Client: The target is LptA, a lipopolysaccharide export protein from Psychromonas: MKKIKIGLISSALLFSLSAWALESDYVKPIHVSSISQHAKMKNNSITFVDDVLLTQGSIIIKADKLIVTRTAQPNHEQMLAKGNVATFYQTQEDGRPFNAQANSIHYDVAKSKITLTGNAQVKQLDSRINGAKIIYYLNTEELIVMSDKNNEKRVKTVFLPAQFEKNNNKPNSTKEK

The starting design is a 79-residue minibinder: EEVEIDVDELVEAIKERYADRRDPEKPDPVITFRPLRDGRIRLTPSFTDRDGEIFSLSFEAPSYAAVAREAIEDVRSAQ

The two are predicted to dock like this:
Amino acid sequence: MKKIKIGLISSALLFSLSAWALESDYVKPIHVSSISQHAKMKNNSITFVDDVLLTQGSIIIKADKLIVTRTAQPNHEQMLAKGNVATFYQTQEDGRPFNAQANSIHYDVAKSKITLTGNAQVKQLDSRINGAKIIYYLNTEELIVMSDKNNEKRVKTVFLPAQFEKNNNKPNSTKEK
Amino acid sequence: EEVEIDVDELVEAIKERYADRRDPEKPDPVITFRPLRDGRIRLTPSFTDRDGEIFSLSFEAPSYAAVAREAIEDVRSAQ
Repeated sequence: MKKIKIGLISSALLFSLSAWALESDYVKPIHVSSISQHAKMKNNSITFVDDVLLTQGSIIIKADKLIVTRTAQPNHEQMLAKGNVATFYQTQEDGRPFNAQANSIHYDVAKSKITLTGNAQVKQLDSRINGAKIIYYLNTEELIVMSDKNNEKRVKTVFLPAQFEKNNNKPNSTKEK
Repeated sequence: EEVEIDVDELVEAIKERYADRRDPEKPDPVITFRPLRDGRIRLTPSFTDRDGEIFSLSFEAPSYAAVAREAIEDVRSAQ
């Protein structure tokens, strides 16, 4: 029986920004932990698996899987969290809690940009916002909600191949509704 | 007291209200929420018109739910 090492790994990214950015979440160190991980050194990536927890100041991301890809430039990591569902939490600048969830959460560290795809939902206090894709900018707290052209009506009409033998069901031609 | 905001409802209302102006071959309207310094939320629906220009609306209210409701009511009341 081979020995299998399973470890929790926490990564600390220390941001040395003089004077003005010390309170903002997006400039604080990023810590990641999980049940297991593996690295692909040729791709400059680390995949964290099972019970993934990412923290950055008040930001908390929980997921089943997190792929972290680094570039040659510091603070330019790309992070892709996946789950059924993955979750995002933050205490915003005014102290209000901000909660989001999606099947996929992408964090572009350089742009301070969170992209939520797949059953994307944001909740703040008395409001719950749903969208096909939601973009959140950590520095402005701007929230962009997109209703994809692939909504239920368009998907049912457009999906069929050029052969046009059947729609997504056998009995009849494509109909709205 | 949680209020569910159906962004698709607002999007469809905009597509109906501005059908003559919006380019139907372009992506659906995009809904942007931005918190303002005074605590209000600005909601800015936008779409590409038939001339290729960006057309946008602007609404402001104390919460995400309130601004979305105001936008839907305004867009529908003009029909």

How does it sit?

Consultant: All structures and binding effects here are computed, not measured. Two binder strands pair with target strands through backbone hydrogen bonds: Val3 and Ile5 with the stretch around Arg128, and Ile31 and Phe33 with Val145 and Leu143. The binder's Ile5, Phe33 and Tyr64 pack against the target's Ile129, while its Glu2 forms salt bridges with Lys123 and Arg128.

Client: After V11L, does the binder bind more or less avidly?

Consultant: Apparently neither; predicted binding is unchanged. In the binder's first helix, leucine rests on the target's Ser147 as valine does. The pose shifts, but the extra carbon finds no new partner.

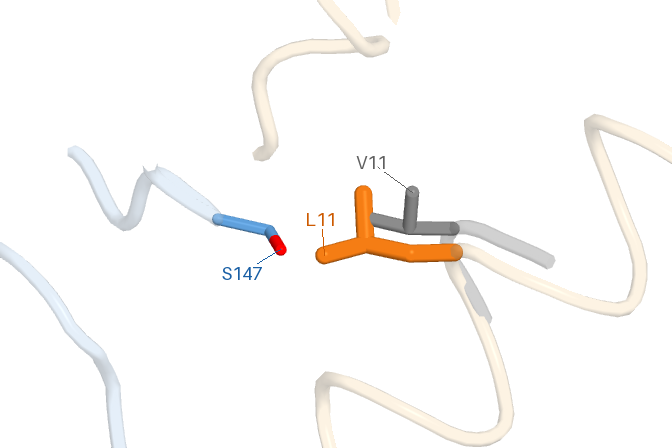
V11L beside the target's Ser147, with the old side chain gray, the new one orange and target residues blue. Dashes in these pictures mark polar contacts in a single prediction; the text follows the consensus of the predictions, so the two can differ.

Client: In short, what is the expected effect of F33G with P35H?

Consultant: It is expected to diminish binding greatly, and no reliable pose emerges. On the binder's second strand, glycine removes the ring covering the target's Ile129 and Val145, and histidine replaces a proline lying against Glu141. Losing that hydrophobic cover is a plausible cause, though the mutations aren't separated.

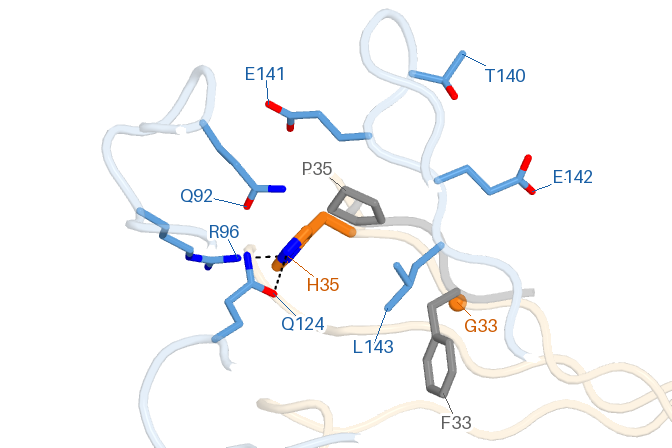
F33G and P35H, with target residues including Glu141, Glu142 and Leu143.

Client: Is the variant with I5L and E12L a poorer binder than the incumbent, our best design so far?

Consultant: No, it is predicted to be equivalent. Leu5 keeps the packing on the target's Ile129 and the backbone bond to Arg128, adding another to Asn130. Either branched hydrophobic residue seems to fit. Helix position 12 makes no lasting contact before or after.

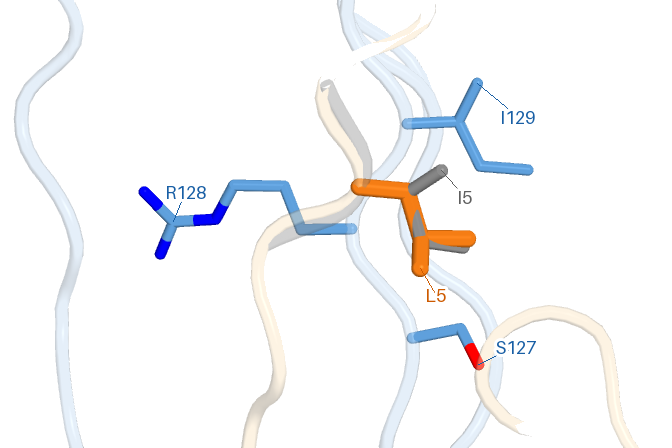
I5L with the target's Ser127, Arg128 and Ile129.

Client: Is R34Q something I'd regret ordering?

Consultant: Not really; modelled binding is unchanged. Arg34, on the second strand, only grazes the target's Glu142, and glutamine has no steady partner, so there seems little to lose.

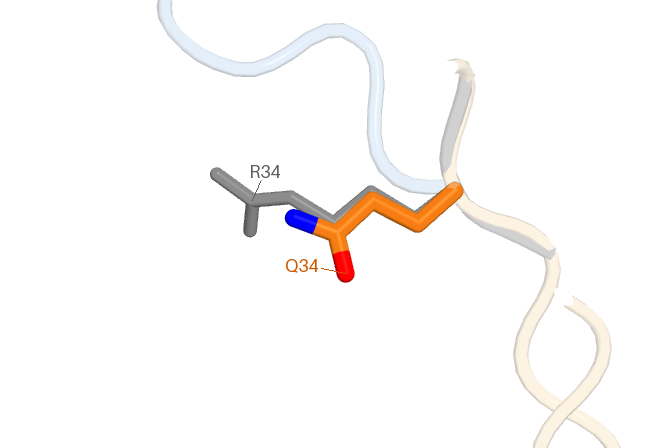
R34Q, with no target residue close enough to draw.

Client: Does E1V leave binding unchanged?

Consultant: Yes, as predicted. Either residue at the binder's tip merely brushes the target's Asp126. In the shifted pose, the binder's Asp28 meets Lys149 and Thr32 meets Ile144, without benefit. The starting design remains the incumbent.

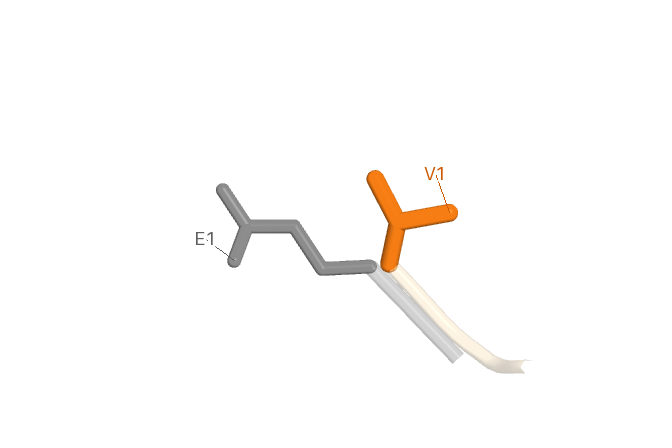
E1V, with no target residue near enough to show.

Client: With E12M, is binding more or less avid?

Consultant: More avid, the prediction suggests, so this becomes the incumbent. Glu12 has no stable target contact, while methionine just reaches the target's Arg154 as the pose shifts. So faint a contact doesn't explain the gain.

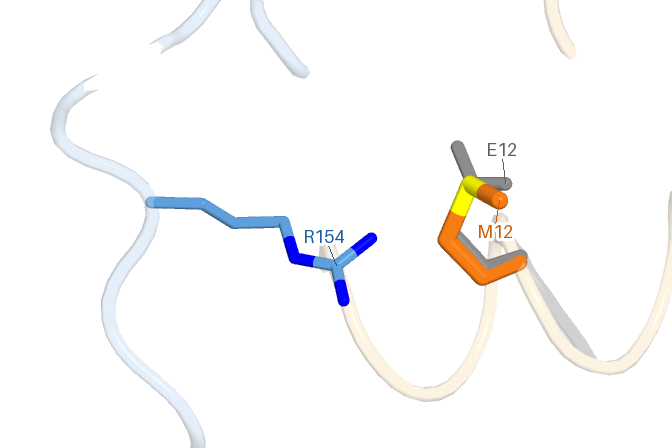
E12M near the target's Arg154.

Client: What should I expect from D28W with F33L?

Consultant: Weaker predicted binding. In a binder loop, Asp28 skims the target's Ser147 and Lys149, whereas tryptophan packs against Asn150 and makes a backbone hydrogen bond there. Leu33 keeps its strand pairing and packs on Leu143, but loses Ile129 and Val145. The binder's Val30 also leaves Met146. Leucine may be too small to span the hydrophobic patch, though tryptophan could share the blame.

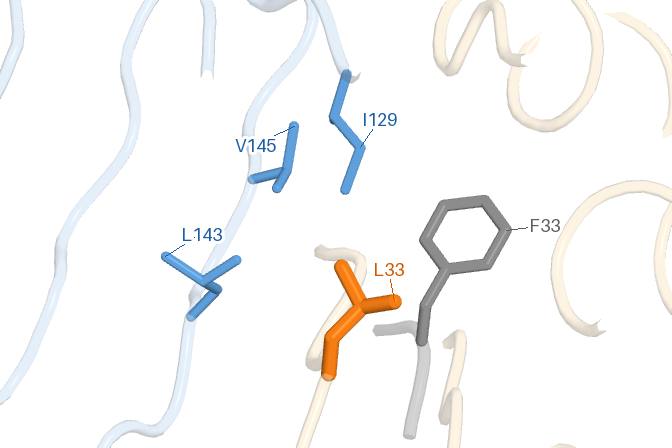
F33L with the target's Ile129, Leu143 and Val145.

Client: Does F55Q with A65L make a poorer binder than the incumbent?

Consultant: Yes, a poorer one in the model. Position 55, on the fourth strand, has no steady target contact either way. Position 65, in the second helix, only grazes the target's Ser127 with either residue, and neighboring Tyr64 loses its packing there. Those contacts explain little; replacing Phe55 might disturb the binder's own fold.

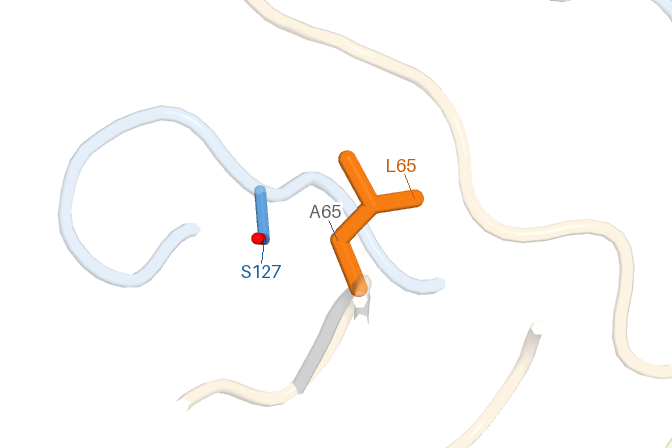
A65L beside the target's Ser127.

Client: Would I regret ordering D28Q with Y64Q?

Consultant: Not really; computed binding stays level. Gln28 packs against the target's Lys149. Gln64 gives up tyrosine's packing on Gln124, Ser127 and Leu143, but keeps the Ile129 contact and the hydrogen bond to Gln124, adding one to Ser127. Polar contacts may compensate for the ring.

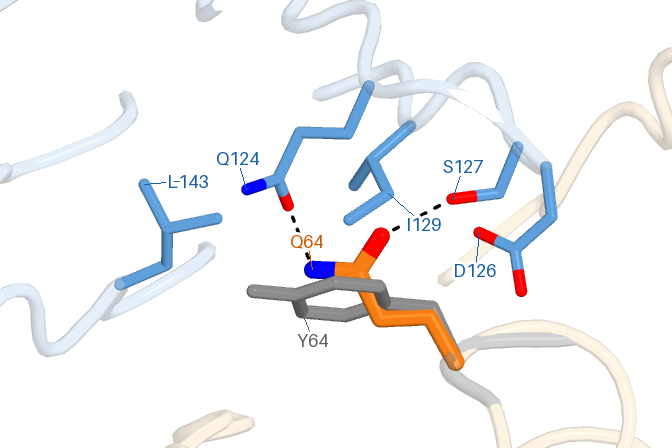
Y64Q with target residues including Gln124, Ser127, Ile129 and Leu143.

Client: Does D8Y leave binding as it is?

Consultant: Yes, by prediction. This first-helix position trades packing on the target's Arg154 for packing on Lys153, apparently an even exchange between two long, flexible side chains.

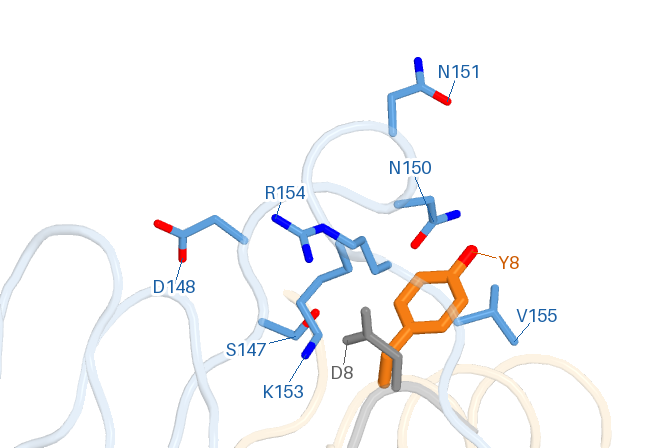
D8Y among target residues including Lys153 and Arg154.

Client: After E2I and D28N, is binding more or less avid?

Consultant: More avid, it seems from the model, and both mutations carry forward. Ile2 gives up salt bridges to the target's Lys123 and Arg128, but packs against both and against Asp126. Lysine and arginine have hydrocarbon stems that can suit isoleucine. Asn28 keeps light contact with Ser147 and Lys149 and now brushes Glu152, which aspartate's charge might repel. Neither mutation can be credited alone.

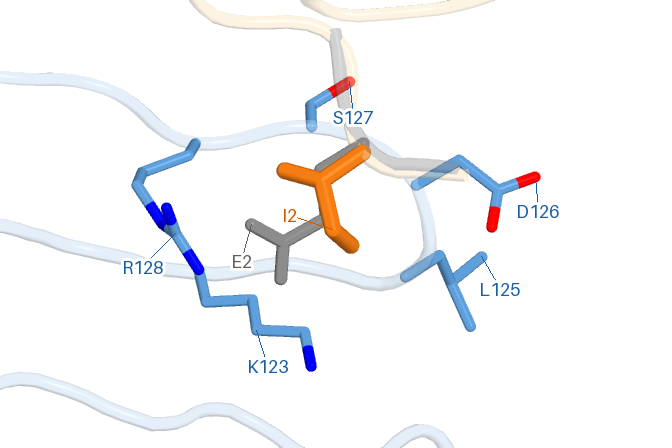
E2I with target residues including Lys123, Asp126 and Arg128.

Client: Briefly, what is N28Q expected to do?

Consultant: It is expected to diminish binding. The longer side chain stays near the target's Lys149 but exchanges Ser147 and Glu152 for Asp148 and Asn151, all faint contacts. Asparagine's length may fit better here. The earlier Gln28 variant holds level, but it replaces aspartate and also changes position 64.

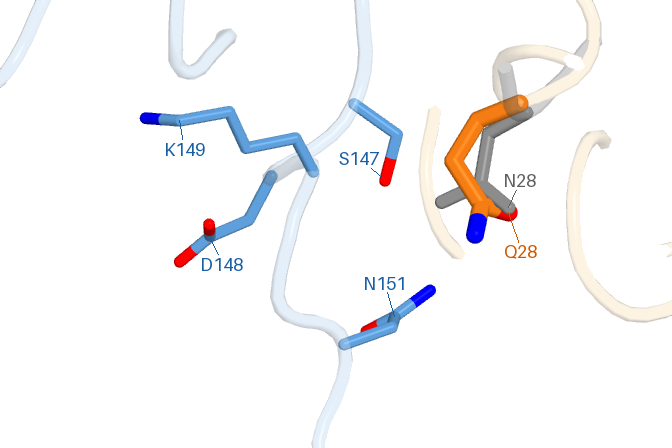
N28Q with the target's Ser147, Asp148, Lys149 and Asn151.

Client: Is the E4Q and P35L variant poorer than the incumbent?

Consultant: Yes, it is predicted to bind less well. On the first strand, Gln4 keeps its packing on the target's Arg128 and its hydrogen bond to Asn130, but cannot form the Arg128 salt bridge. Leu35 contacts Arg96 instead of Glu141, and the binder's Phe33 slips off Ile129. Either the lost charge or the lost proline could be responsible.

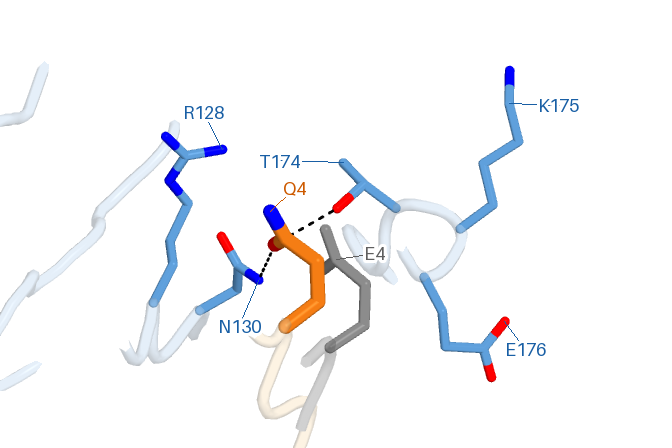
E4Q with target residues including Arg128 and Asn130.

Client: Is R22Y with T44I an order I'd regret?

Consultant: No, it improves predicted binding and becomes the incumbent. Arg22, in a binder loop, has no lasting partner, whereas tyrosine hydrogen-bonds to the target's Lys149. As the pose shifts, the binder's Pro24 and Lys26 add backbone hydrogen bonds to that lysine, and Asn28 bonds to Glu152. Removing a positive charge may let the loop settle around Lys149. Position 44, on the third strand, has no steady target contact either way, but could help indirectly.

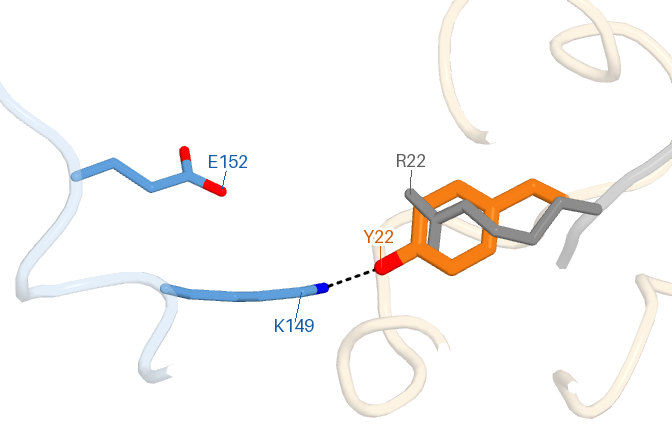
R22Y with the target's Lys149 and Glu152.

Client: Do K15R and K26V together leave binding unchanged?

Consultant: No, modelled binding goes down. Lys15, in the first helix, forms a salt bridge with the target's Glu152, which arginine fails to keep despite its like charge. Val26 loses the backbone bond to Lys149, and the binder's Tyr22, Pro24 and Asn28 lose their holds on it too. These contacts appear interdependent, though either mutation might undo them.

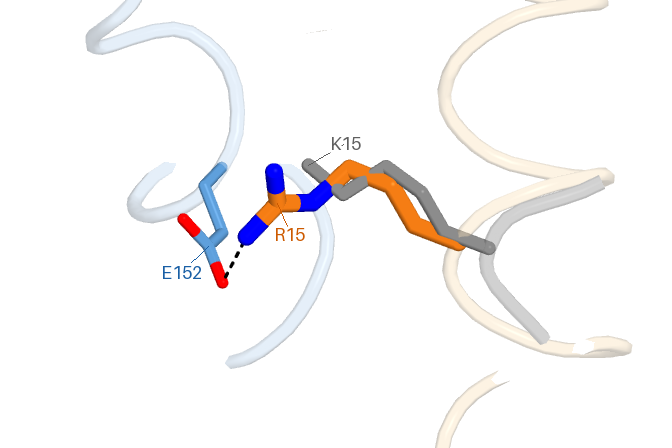
K15R near the target's Glu152.

Client: With F33M, does the binder hold more or less avidly?

Consultant: Less avidly, by prediction. Methionine preserves the backbone pairing and the contact with the target's Ile129, but loses the packing on Leu143 and Val145. This single mutation suggests that the broad ring matters, consistent with the glycine and leucine variants.

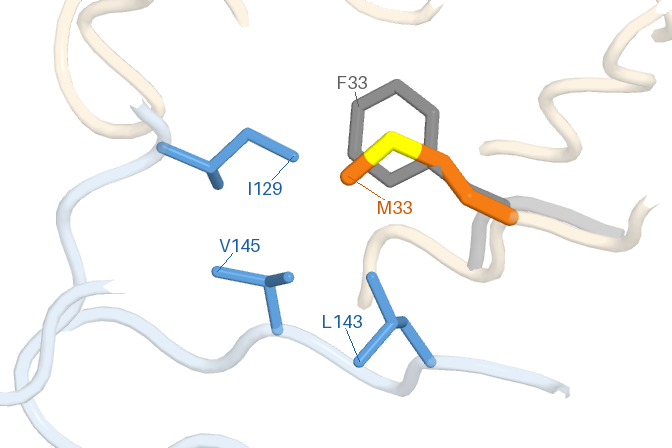
F33M with the target's Ile129, Leu143 and Val145.

Client: What is the expected effect of Y64T?

Consultant: Essentially none on predicted binding. Threonine loses the target's Gln124 and Leu143, keeps Ile129 and picks up Ser127. Tyrosine, glutamine and threonine all touch Ile129, so a ring seems optional here.

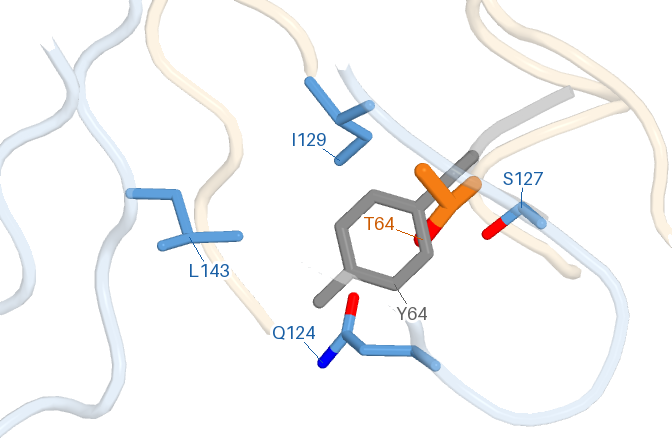
Y64T with the target's Gln124, Ser127, Ile129 and Leu143.

Client: Is V11F with D23P a poorer binder than the incumbent?

Consultant: Yes, far poorer in the model. Phe11 presses on the target's Ser147, which valine only skims, and loop position 23 has no steady contact either way. The binder loses its Lys15 salt bridge to Glu152, its Tyr22 bond to Lys149 and its Ile5 backbone bond to Asn130. The ring may crowd a spot that tolerates leucine, or proline may distort the loop.

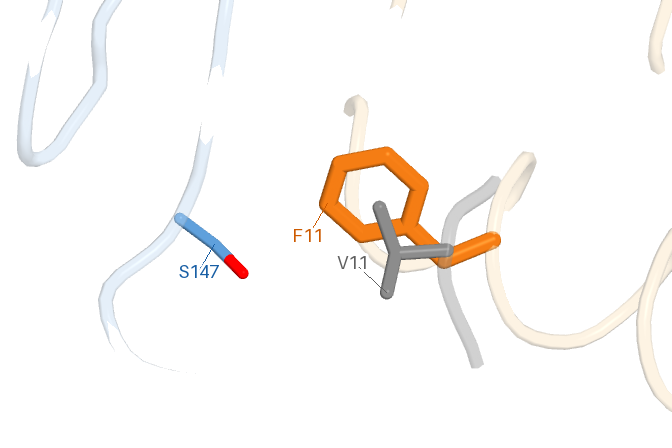
V11F beside the target's Ser147.

Client: Which design is best overall?

Consultant: The one carrying E2I, E12M, R22Y, D28N and T44I, which has a confidently modelled interface and is predicted to bind far better than the start: EIVEIDVDELVMAIKERYADRYDPEKPNPVITFRPLRDGRIRLIPSFTDRDGEIFSLSFEAPSYAAVAREAIEDVRSAQ

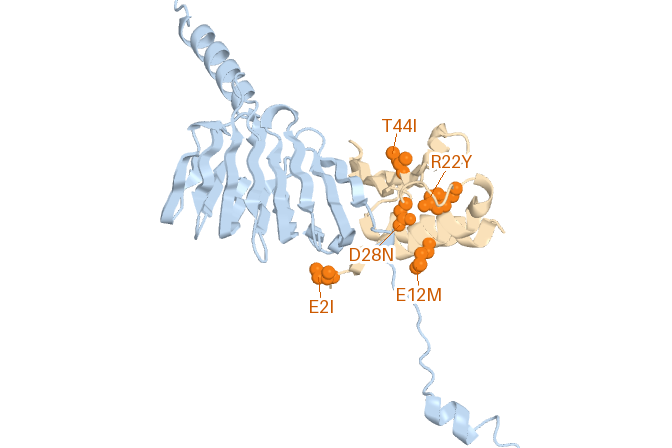
The final complex, with the target pale blue, the binder pale orange and side chains that differ from the start as orange spheres.

Client: What does this target want from a binder?

Consultant: The predictions favor two binder strands pairing with the target, one along Asp126 to Asn130 and the other along Leu143 to Val145. They favor phenylalanine at binder position 33, covering the target's Ile129, Leu143 and Val145, with a branched hydrophobic residue at 5. Around the target's Arg128, the best design has isoleucine at 2 and glutamate at 4. Around Lys149 and Glu152, it has lysine at 15, tyrosine at 22, a short neutral amide at 28 and a loop offering backbone hydrogen bonds. Methionine at 12 is favored for unclear reasons, while positions 1, 8, 34 and 64 tolerate the changes tried.

The predictions argue against replacing Phe33 with smaller or more flexible residues, and against lengthening Asn28. Paired mutations leave the cause less certain, but also counsel against removing Glu4's charge or Pro35, changing Phe55 and Ala65, putting a ring at 11, or disturbing Lys15 and the loop that holds the target's Lys149.